The starting design is an 87-residue minibinder that lays two helices against a largely helical surface of a bacterial phosphoheptose isomerase.

Target sequence: MSFQQQLDEAITVLQACTTLAPAIDRITELVADAILSGHTLYTAGNGGSAADAMHLAEELIGRYRHNRRPLPAICLNADVGAMTCIANDFGYDEVFARQLTALGKPGDVLIVFSTSGNSPNIINALSTARARGMINIALLGKDGGMARNLADHALIVPSQNTARIQEVHTLFLHAICEQVEQRLASASEPYV

Starting binder sequence: GGDDEDAEEEAFAMEAIAVVAEFLGENKDKFDDKKLFRYIRGQLRSAADLASDEDAHKRLLKHARKMLKENGLAEKLEKYEEEAASQ

Modelled complex:
């Protein structure tokens, strides 16, 4: 597949995502409400989706566009000690769920990035987060897999191509960052 | 906190197990046996990790096995557990 063919596919997928706009707007509001109420955002994903999970968390702890106070976000992929310890002792399927059992609290948010929606460690994370009273958000692709039925809110990018799905997931995570910073500015919380 | 939160956690875990078991039963032809068994084993471990005490642990595991049986996955689970034990 040439770059031009990949570009044409990406444009088609992005255009198809216009029907998701109301859903992403709702999700960004839920995330902003939770963070500004003092709850923590947890993110997780596998492979390229782990990069998306880290990207969202870093934009909130650091910044996206504007200088503002750091916001509470933790990527579950980031503690390589926890990842390797849990994988070795309990299995790779438990690497996110076990961390959420220890850390997750009612009202906290989990965002998972999963192009298939069928990875066992993602399924287990969603199940654990729900049982702990967390708000579950799944950013998905393809048919949404098993994860769409376990999440409170799911966005399914209408593509079978992992690369195209992950490109749209980056757009979604930036939309979340934009809304959170806009809400913080509107709240008149001068923390400087 | 307390006993009410533990009961809510158990209820959510049982619902999640049921959703996963139903999906696997409806879609078992889409996955090879190794992937199916990884999902089943993962749900059993996740249920155990959510248990607040030994009695809750036993109830969650009993519920998980019941849901797998009701969705036609019990024989596959037994076969996989026998194969895994031989490693």
């Amino acid at each position: 597949m040439s770059f031009q063919q990949q570009l044409d596919e990406a444009i088609t997928v992005l255009q198809a995502c216009t029907t998701l706009a109301p859903a992403i707007d709702r999700i960004t509001e839920l995330v902003a409400d939770a963070i500004l109420s003092g709850h923590t955002l947890y993110t997780a994903g596998n492979g390229g989706s782990a990069a998306d999970a880290m990207h969202l968390a870093e934009e909130l702890i650091g910044r996206y566009r504007h200088n503002r106070r750091p916001l509470p976000a933790i990527c579950l992929n980031a503690d390589v000690g926890a990842m390797t310890c849990i994988a070795n002792d309990f299995g790779y399927d438990e690497v996110f769920a076990r961390q959420l059992t220890a850390l997750g609290k009612p009202g906290d948010v989990l965002i998972v990035f999963s192009t298939s929606g069928n990875s066992p460690n993602i399924i287990n994370a969603l199940s654990t987060a729900r049982a702990r009273g967390m708000i579950n958000i799944a950013l998905l692709g393809k048919d949404g897999g098993m994860a769409r039925n376990l999440a409170d809110h799911a966005l399914i990018v209408p593509s079978q191509n992992t690369a195209r799905i992950q490109e749209v997931h980056t757009l979604f995570l930036h939309a979340i960052c934009e809304q959170v910073e806009q809400r913080l500015a509107s709240a008149s919380e001068p923390y400087v | 906190g307390g006993d009410d939160e533990d009961a809510e956690e158990e209820a959510f875990a049982m619902e999640a197990i049921a959703v996963v078991a139903e999906f696997l039963g409806e879609n078992k032809d889409k996955f090879d046996d190794k992937k199916l068994f990884r999902y089943i084993r993962g749900q059993l471990r996740s249920a155990a990790d959510l248990a607040s005490d030994e009695d809750a642990h036993k109830r969650l595991l009993k519920h998980a096995r019941k849901m797998l049986k009701e969705n036609g996955l019990a024989e596959k689970l037994e076969k996989y557990e026998e194969e895994a034990a031989s490693q």

On the binder's first helix, Phe12 rests on target Ala131 and Glu15 forms a salt bridge with Arg130. Val19 and Val20 lie against Leu150, while Phe23 and Leu24 meet Met146. Phe31, in the connecting loop, touches Asn118. On the second helix, Arg38 pairs with target Asp93 and Asp49 with Arg98, Tyr39 and Arg45 hydrogen-bond to the backbones of Asn118 and Phe90 respectively, and Leu50 sits on Ala131. Throughout, residues numbered 90 or higher belong to the target and the others to the binder.

All structures and outcomes here come from computation, and none is a laboratory measurement. Each round makes one or two replacements in the baseline, the best design so far, and is judged against it.

In round 1, once p.Arg38Met + p.Gln43Asn is made, the predicted interaction with the target is undermined. Binder Arg38 pairs with Asp93 and leans on Pro120 in the baseline, whereas Gln43 only grazes Ser127. The variant cannot be placed reliably, so its contacts are unknown. Methionine has no charge to offer the aspartate, which is a plausible cause, but the effects of the two replacements cannot be separated.

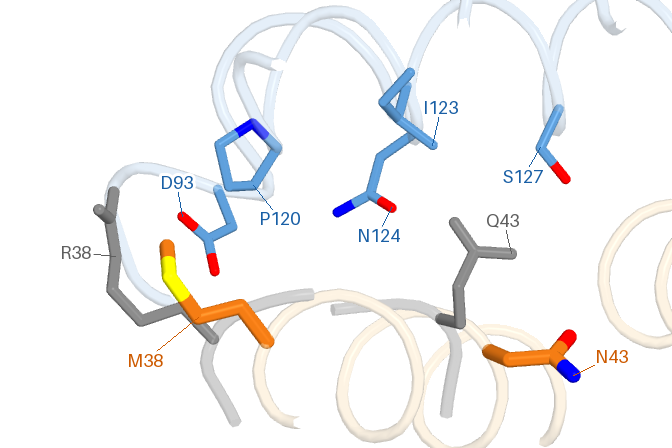
The replacements p.Arg38Met + p.Gln43Asn, with old side chains in gray, new ones in orange, and target Asp93, Pro120 and Ser127 in blue. The close-ups each come from a single predicted structure, whose polar contacts are dashed; a bond that most other predictions lack is treated as absent in the text.

Round 2 modifies the binder through p.Gly42Arg, and its predicted affinity falls. Gly42, on the second helix, lies just within reach of target Glu94 and Asn124. With arginine there, no dependable binding arrangement emerges. Although a nearby glutamate might seem to invite a positive charge, the helix probably passes too close to the target to accommodate so long a side chain.

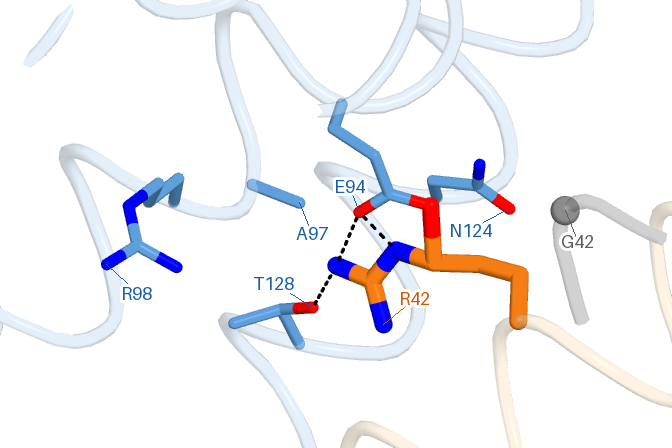
The site of p.Gly42Arg, with target Glu94, Ala97, Arg98, Asn124 and Thr128.

What p.Phe12Trp + p.Val20Tyr does to modelled binding in round 3 is leave it about as it is. Trp12 keeps the contact with target Ala131 and extends to Pro106 and Gly133. Tyr20 keeps Leu150 and adds Ile123 and Ser127, and binder Ser46 gains a hydrogen bond to Thr128. The larger rings touch more of the target without a net benefit, so the starting design remains the baseline.

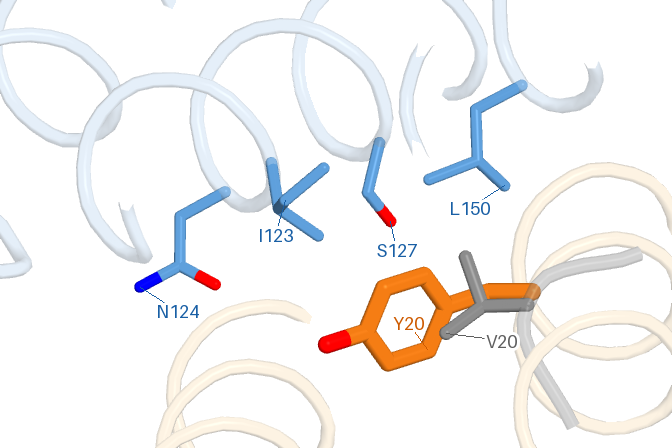
The replacement p.Val20Tyr near target Ile123, Ser127 and Leu150, with the old binder laid onto the new pose.

Once p.Glu15Gln + p.Tyr39Thr is made in round 4, the computed interaction is weakened. In the baseline, Glu15 pairs with target Arg130, and Tyr39 lies against Pro120 and Met146 while bonding to the Asn118 backbone. The variant's position on the target is too uncertain for its contacts to be read. Glutamine lacks the charge for a salt bridge, and threonine has neither the reach nor the ring of tyrosine, so either replacement, or both, could be responsible.

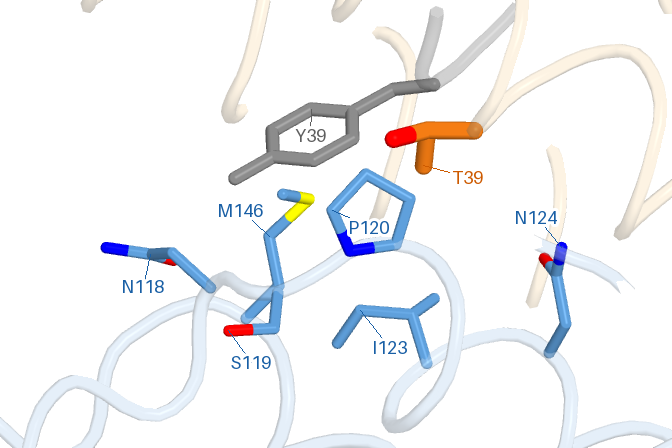
The replacement p.Tyr39Thr among target Asn118, Pro120, Ile123 and Met146.

It is through p.Val20Thr + p.Ser46Asn that the binder is modified in round 5, and its predicted affinity rises. Threonine is close to valine in size but carries a hydroxyl, and where Val20 lies on Leu150, Thr20 meets target Ser127 and hydrogen-bonds to it. On the second helix, Ser46 scarcely reaches Thr128, whereas the longer Asn46 rests on it and hydrogen-bonds to both Ser127 and Thr128. Giving these target hydroxyls polar partners probably helps, though neither replacement can be credited alone. Both enter the baseline.

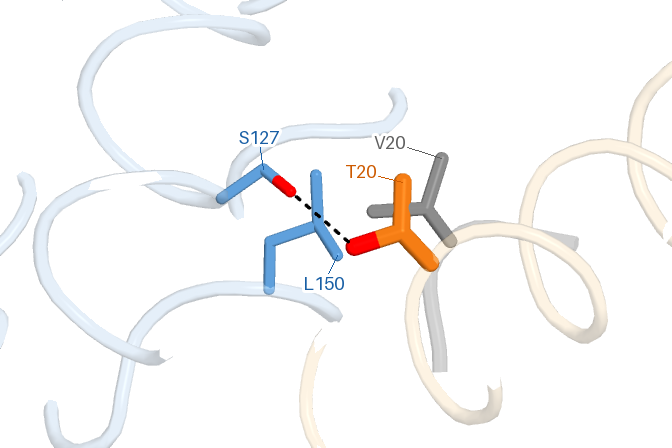
The replacement p.Val20Thr beside target Ser127 and Leu150, with the old binder laid onto the new pose.

In round 6, what p.Gln43Ser does to predicted binding is weaken it. Gln43, on the second helix, only brushes target Ser127, and the shorter serine has no consistent contact with the target. So small a difference in contacts does not explain the result. The baseline keeps Gln43.

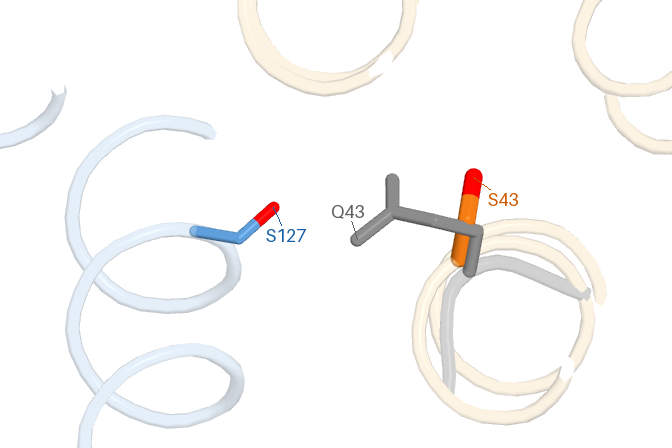
The replacement p.Gln43Ser opposite target Ser127.

Once p.Phe23Val is made in round 7, the modelled interaction is greatly strengthened. In the current baseline, Phe23 on the first helix rests against target Asn149 and Leu150. Val23 keeps both and also meets Met146, as does Phe31 in the binder's loop. A smaller side chain thus touches more of the target. The likely reason is that the ring is too bulky for this spot, while compact valine remains hydrophobic and lets the helix and loop settle around the methionine. Val23 joins the baseline.

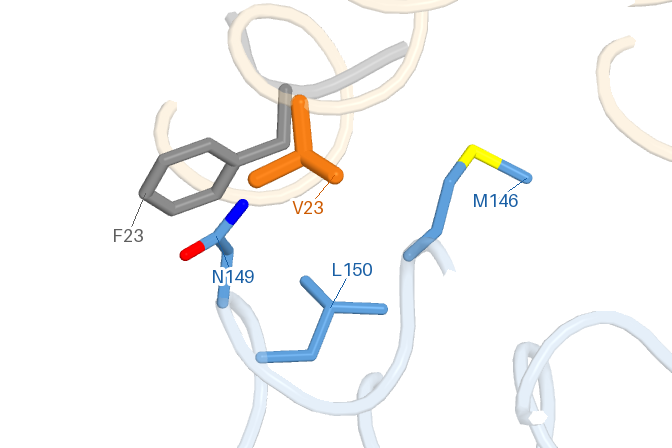
The replacement p.Phe23Val against target Met146, Asn149 and Leu150.

Round 8 alters the binder through p.Tyr39Ser, and its computed affinity falls steeply. Tyr39 does two jobs: it covers the nonpolar surface formed by target Pro120, Ile123 and Met146, and it hydrogen-bonds to the backbone of Asn118. Ser39 does neither and only skims Ile123 and Asn124. Binder Arg38 now presses against Asp93 and Gln43 bonds to Ser127, but these gains do not compensate. A hydroxyl alone appears to be of little use here without the ring that fills the space and carries it out to the target's loop.

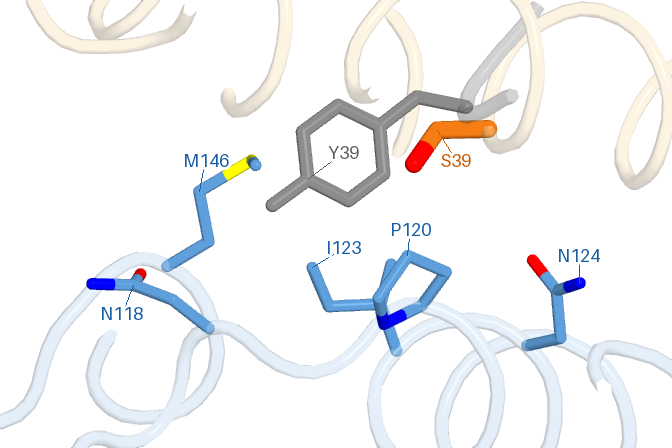
The site of p.Tyr39Ser, with target Asn118, Pro120, Ile123, Asn124 and Met146.

What p.Ala16Gln + p.Arg38Val does to predicted binding in round 9 is weaken it severely. On the first helix, Gln16 keeps alanine's contacts with target Arg130 and Ala131 and adds a hydrogen bond to Arg130. Val38 touches Asp93 and Pro120 but cannot form arginine's salt bridge. Elsewhere, binder Thr20 loses both its hydrogen bond and its packing with Ser127, and Lys35 leaves Pro120. The missing charge is a likely cause, in keeping with round 1, although a larger residue at position 16 may also disturb Thr20 one helical turn away.

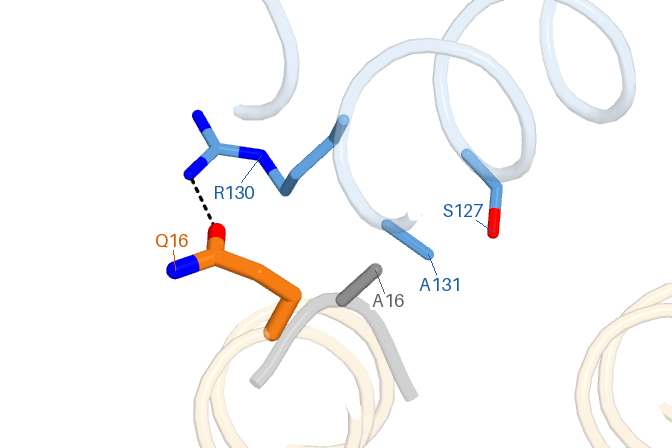
The replacement p.Ala16Gln near target Ser127, Arg130 and Ala131.

In round 10, once p.Phe12Arg is made, the predicted interaction is strengthened. Phe12 touches target Ala131 and Gly133, whereas Arg12 retains only Ala131. Farther off, binder Asn46 gains a hydrogen bond to the backbone of Asn124, and Thr20 loses a contact with Leu150. Arginine can rest its hydrocarbon stem on alanine while leaving its charge in water, which may suit this end of the interface. It forms no salt bridge with the target, however, and its own contacts do not account for the gain. Arg12 is carried into the baseline.

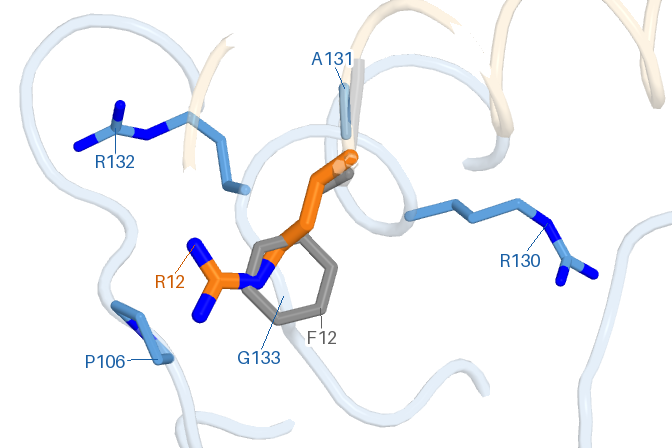
The replacement p.Phe12Arg, with target Pro106, Arg130, Ala131, Arg132 and Gly133.

It is through p.Val23Phe + p.Leu50Gln that round 11 modifies the binder, and its modelled affinity falls. The restored Phe23 touches only target Asn149, giving up valine's contacts with Met146 and Leu150. On the second helix, Gln50 stays on Ala131 as leucine does and adds a hydrogen bond to Thr101, while Asn46 loses its bond to the Asn124 backbone. Round 7 makes the phenylalanine the likelier cause, but the separate effect of Gln50 is unknown. Neither replacement is kept.

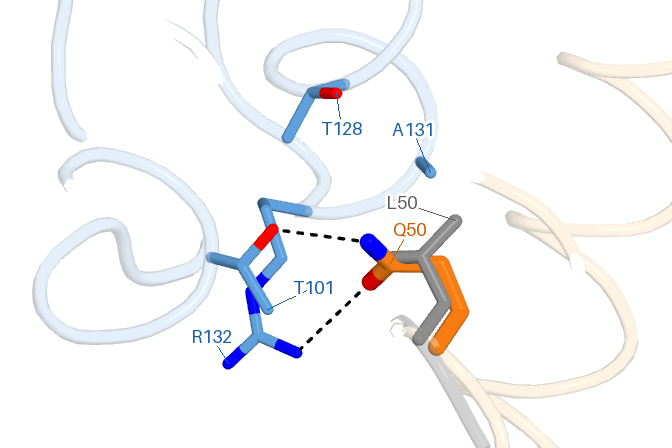
The replacement p.Leu50Gln beside target Thr101, Thr128, Ala131 and Arg132.

The effect of p.Arg38Tyr + p.Tyr39Leu in round 12 is to weaken computed binding greatly. Tyr38 lies against target Asp93 but has neither the salt bridge nor the Pro120 contact. Leu39 still covers Pro120 and Ile123, yet misses Met146 and has no hydroxyl for Asn118. The losses extend along the second helix, where Asn46 gives up its hydrogen bonds to Asn124 and Thr128 and Asp49 parts from Arg98. New contacts of Thr20 with Leu150, Phe31 with Ile123 and Gln43 with Ser127 do not make up for them. Packing alone seems insufficient at this pair of positions.

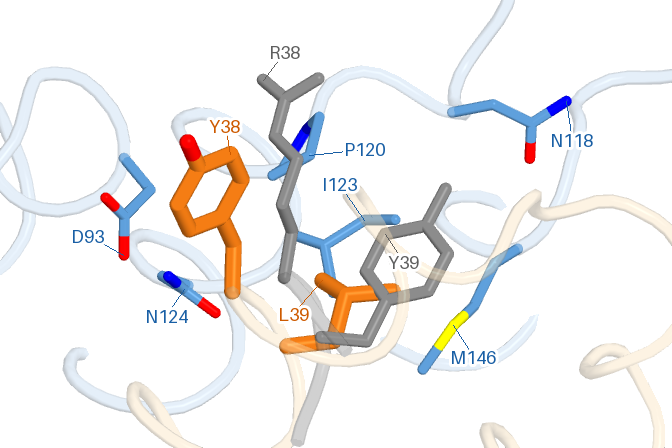
The replacements p.Arg38Tyr + p.Tyr39Leu, with target Asp93, Asn118, Pro120, Ile123 and Met146.

Once p.Glu9His + p.Tyr39Glu is made in round 13, the predicted interaction is badly undermined. Position 9, early in the first helix, hardly reaches target Ala131 and Arg132 with either side chain. Glu39 keeps only Pro120, losing Ile123, Met146 and the hydrogen bond to the Asn118 backbone. Binder Lys35 now bonds to that backbone, while Asn46 loses its bond to Asn124. A charged group is probably a poor match for the nonpolar patch under Tyr39, although a contribution from His9 cannot be excluded.

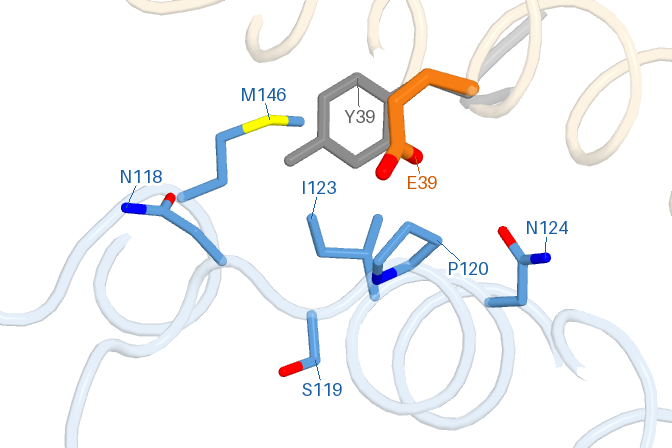
The replacement p.Tyr39Glu among target Asn118, Pro120, Ile123 and Met146.

Round 14 modifies the binder through p.Gln43Ala, and its predicted affinity holds about steady. Gln43 makes only glancing contact with target Asn124 and Ser127, and Ala43 makes none that persists. The glutamine side chain therefore seems dispensable. Alanine favors a helix more than serine does, which might explain the contrast with round 6, though the two rounds start from different baselines. With nothing gained, Gln43 stays.

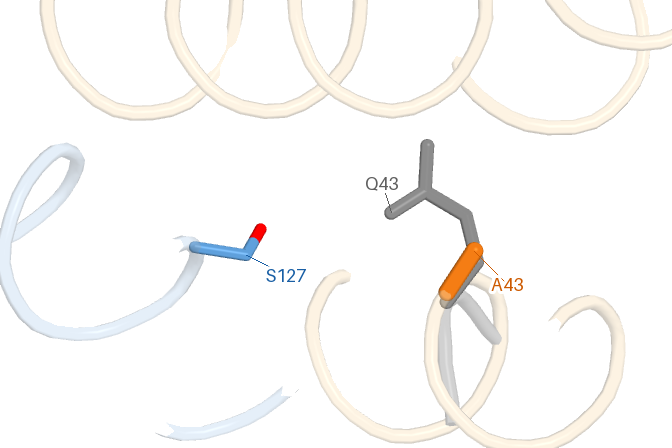
The replacement p.Gln43Ala opposite target Ser127.

In round 15, p.Leu36Phe leaves modelled binding much as it is. Position 36 is on the second helix, but neither leucine nor phenylalanine there has lasting contact with the target. Binder Arg12 loses its contact with Ala131 at no evident cost. Exchanging one hydrophobic residue for another outside the interface appears to be tolerated, and the baseline is unchanged.

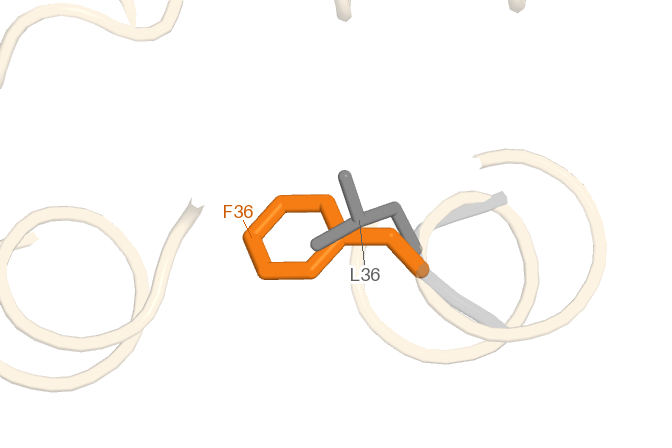
The replacement p.Leu36Phe, with no target residue near enough to be drawn.

The best design overall is the baseline set in round 10. It carries p.Phe12Arg + p.Val20Thr + p.Phe23Val + p.Ser46Asn, its interface is modelled with confidence, and it is predicted to bind far better than the starting design.

Final binder sequence: GGDDEDAEEEARAMEAIAVTAEVLGENKDKFDDKKLFRYIRGQLRNAADLASDEDAHKRLLKHARKMLKENGLAEKLEKYEEEAASQ

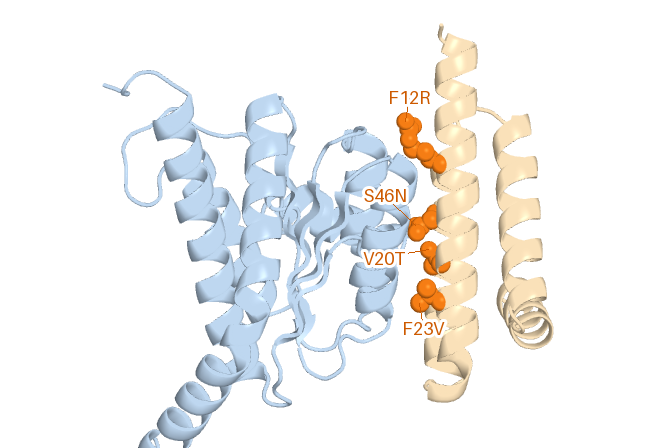
The whole final complex, with the target in pale blue, the binder in pale orange and the side chains that differ from the start as orange spheres.

The predictions favor a binder anchored by Tyr39, whose ring covers target Pro120, Ile123 and Met146 while its hydroxyl is well placed for the Asn118 backbone. Beside it, they favor a positive Arg38 facing Asp93, though that arginine is only ever replaced together with another residue. Further salt bridges in the best design join binder Glu15 to Arg130, Arg41 to Asp93 and Asp49 to Arg98. Against Met146, Asn149 and Leu150, position 23 does best with compact, hydrophobic valine. The polar stretch of Asn124, Ser127 and Thr128 is well served by the modest hydrogen-bonding pair Thr20 and Asn46, and at position 12 arginine is preferred to phenylalanine.

The same predictions argue against a small, aliphatic or acidic substitute for Tyr39, an uncharged residue at 38, a long side chain in place of Gly42, a bulky ring at 23 and serine at 43. Larger rings at 12 and 20 together add contact without adding predicted affinity. On this surface, the favored side chains are those that fit the available space and match the polarity of the target residues they face.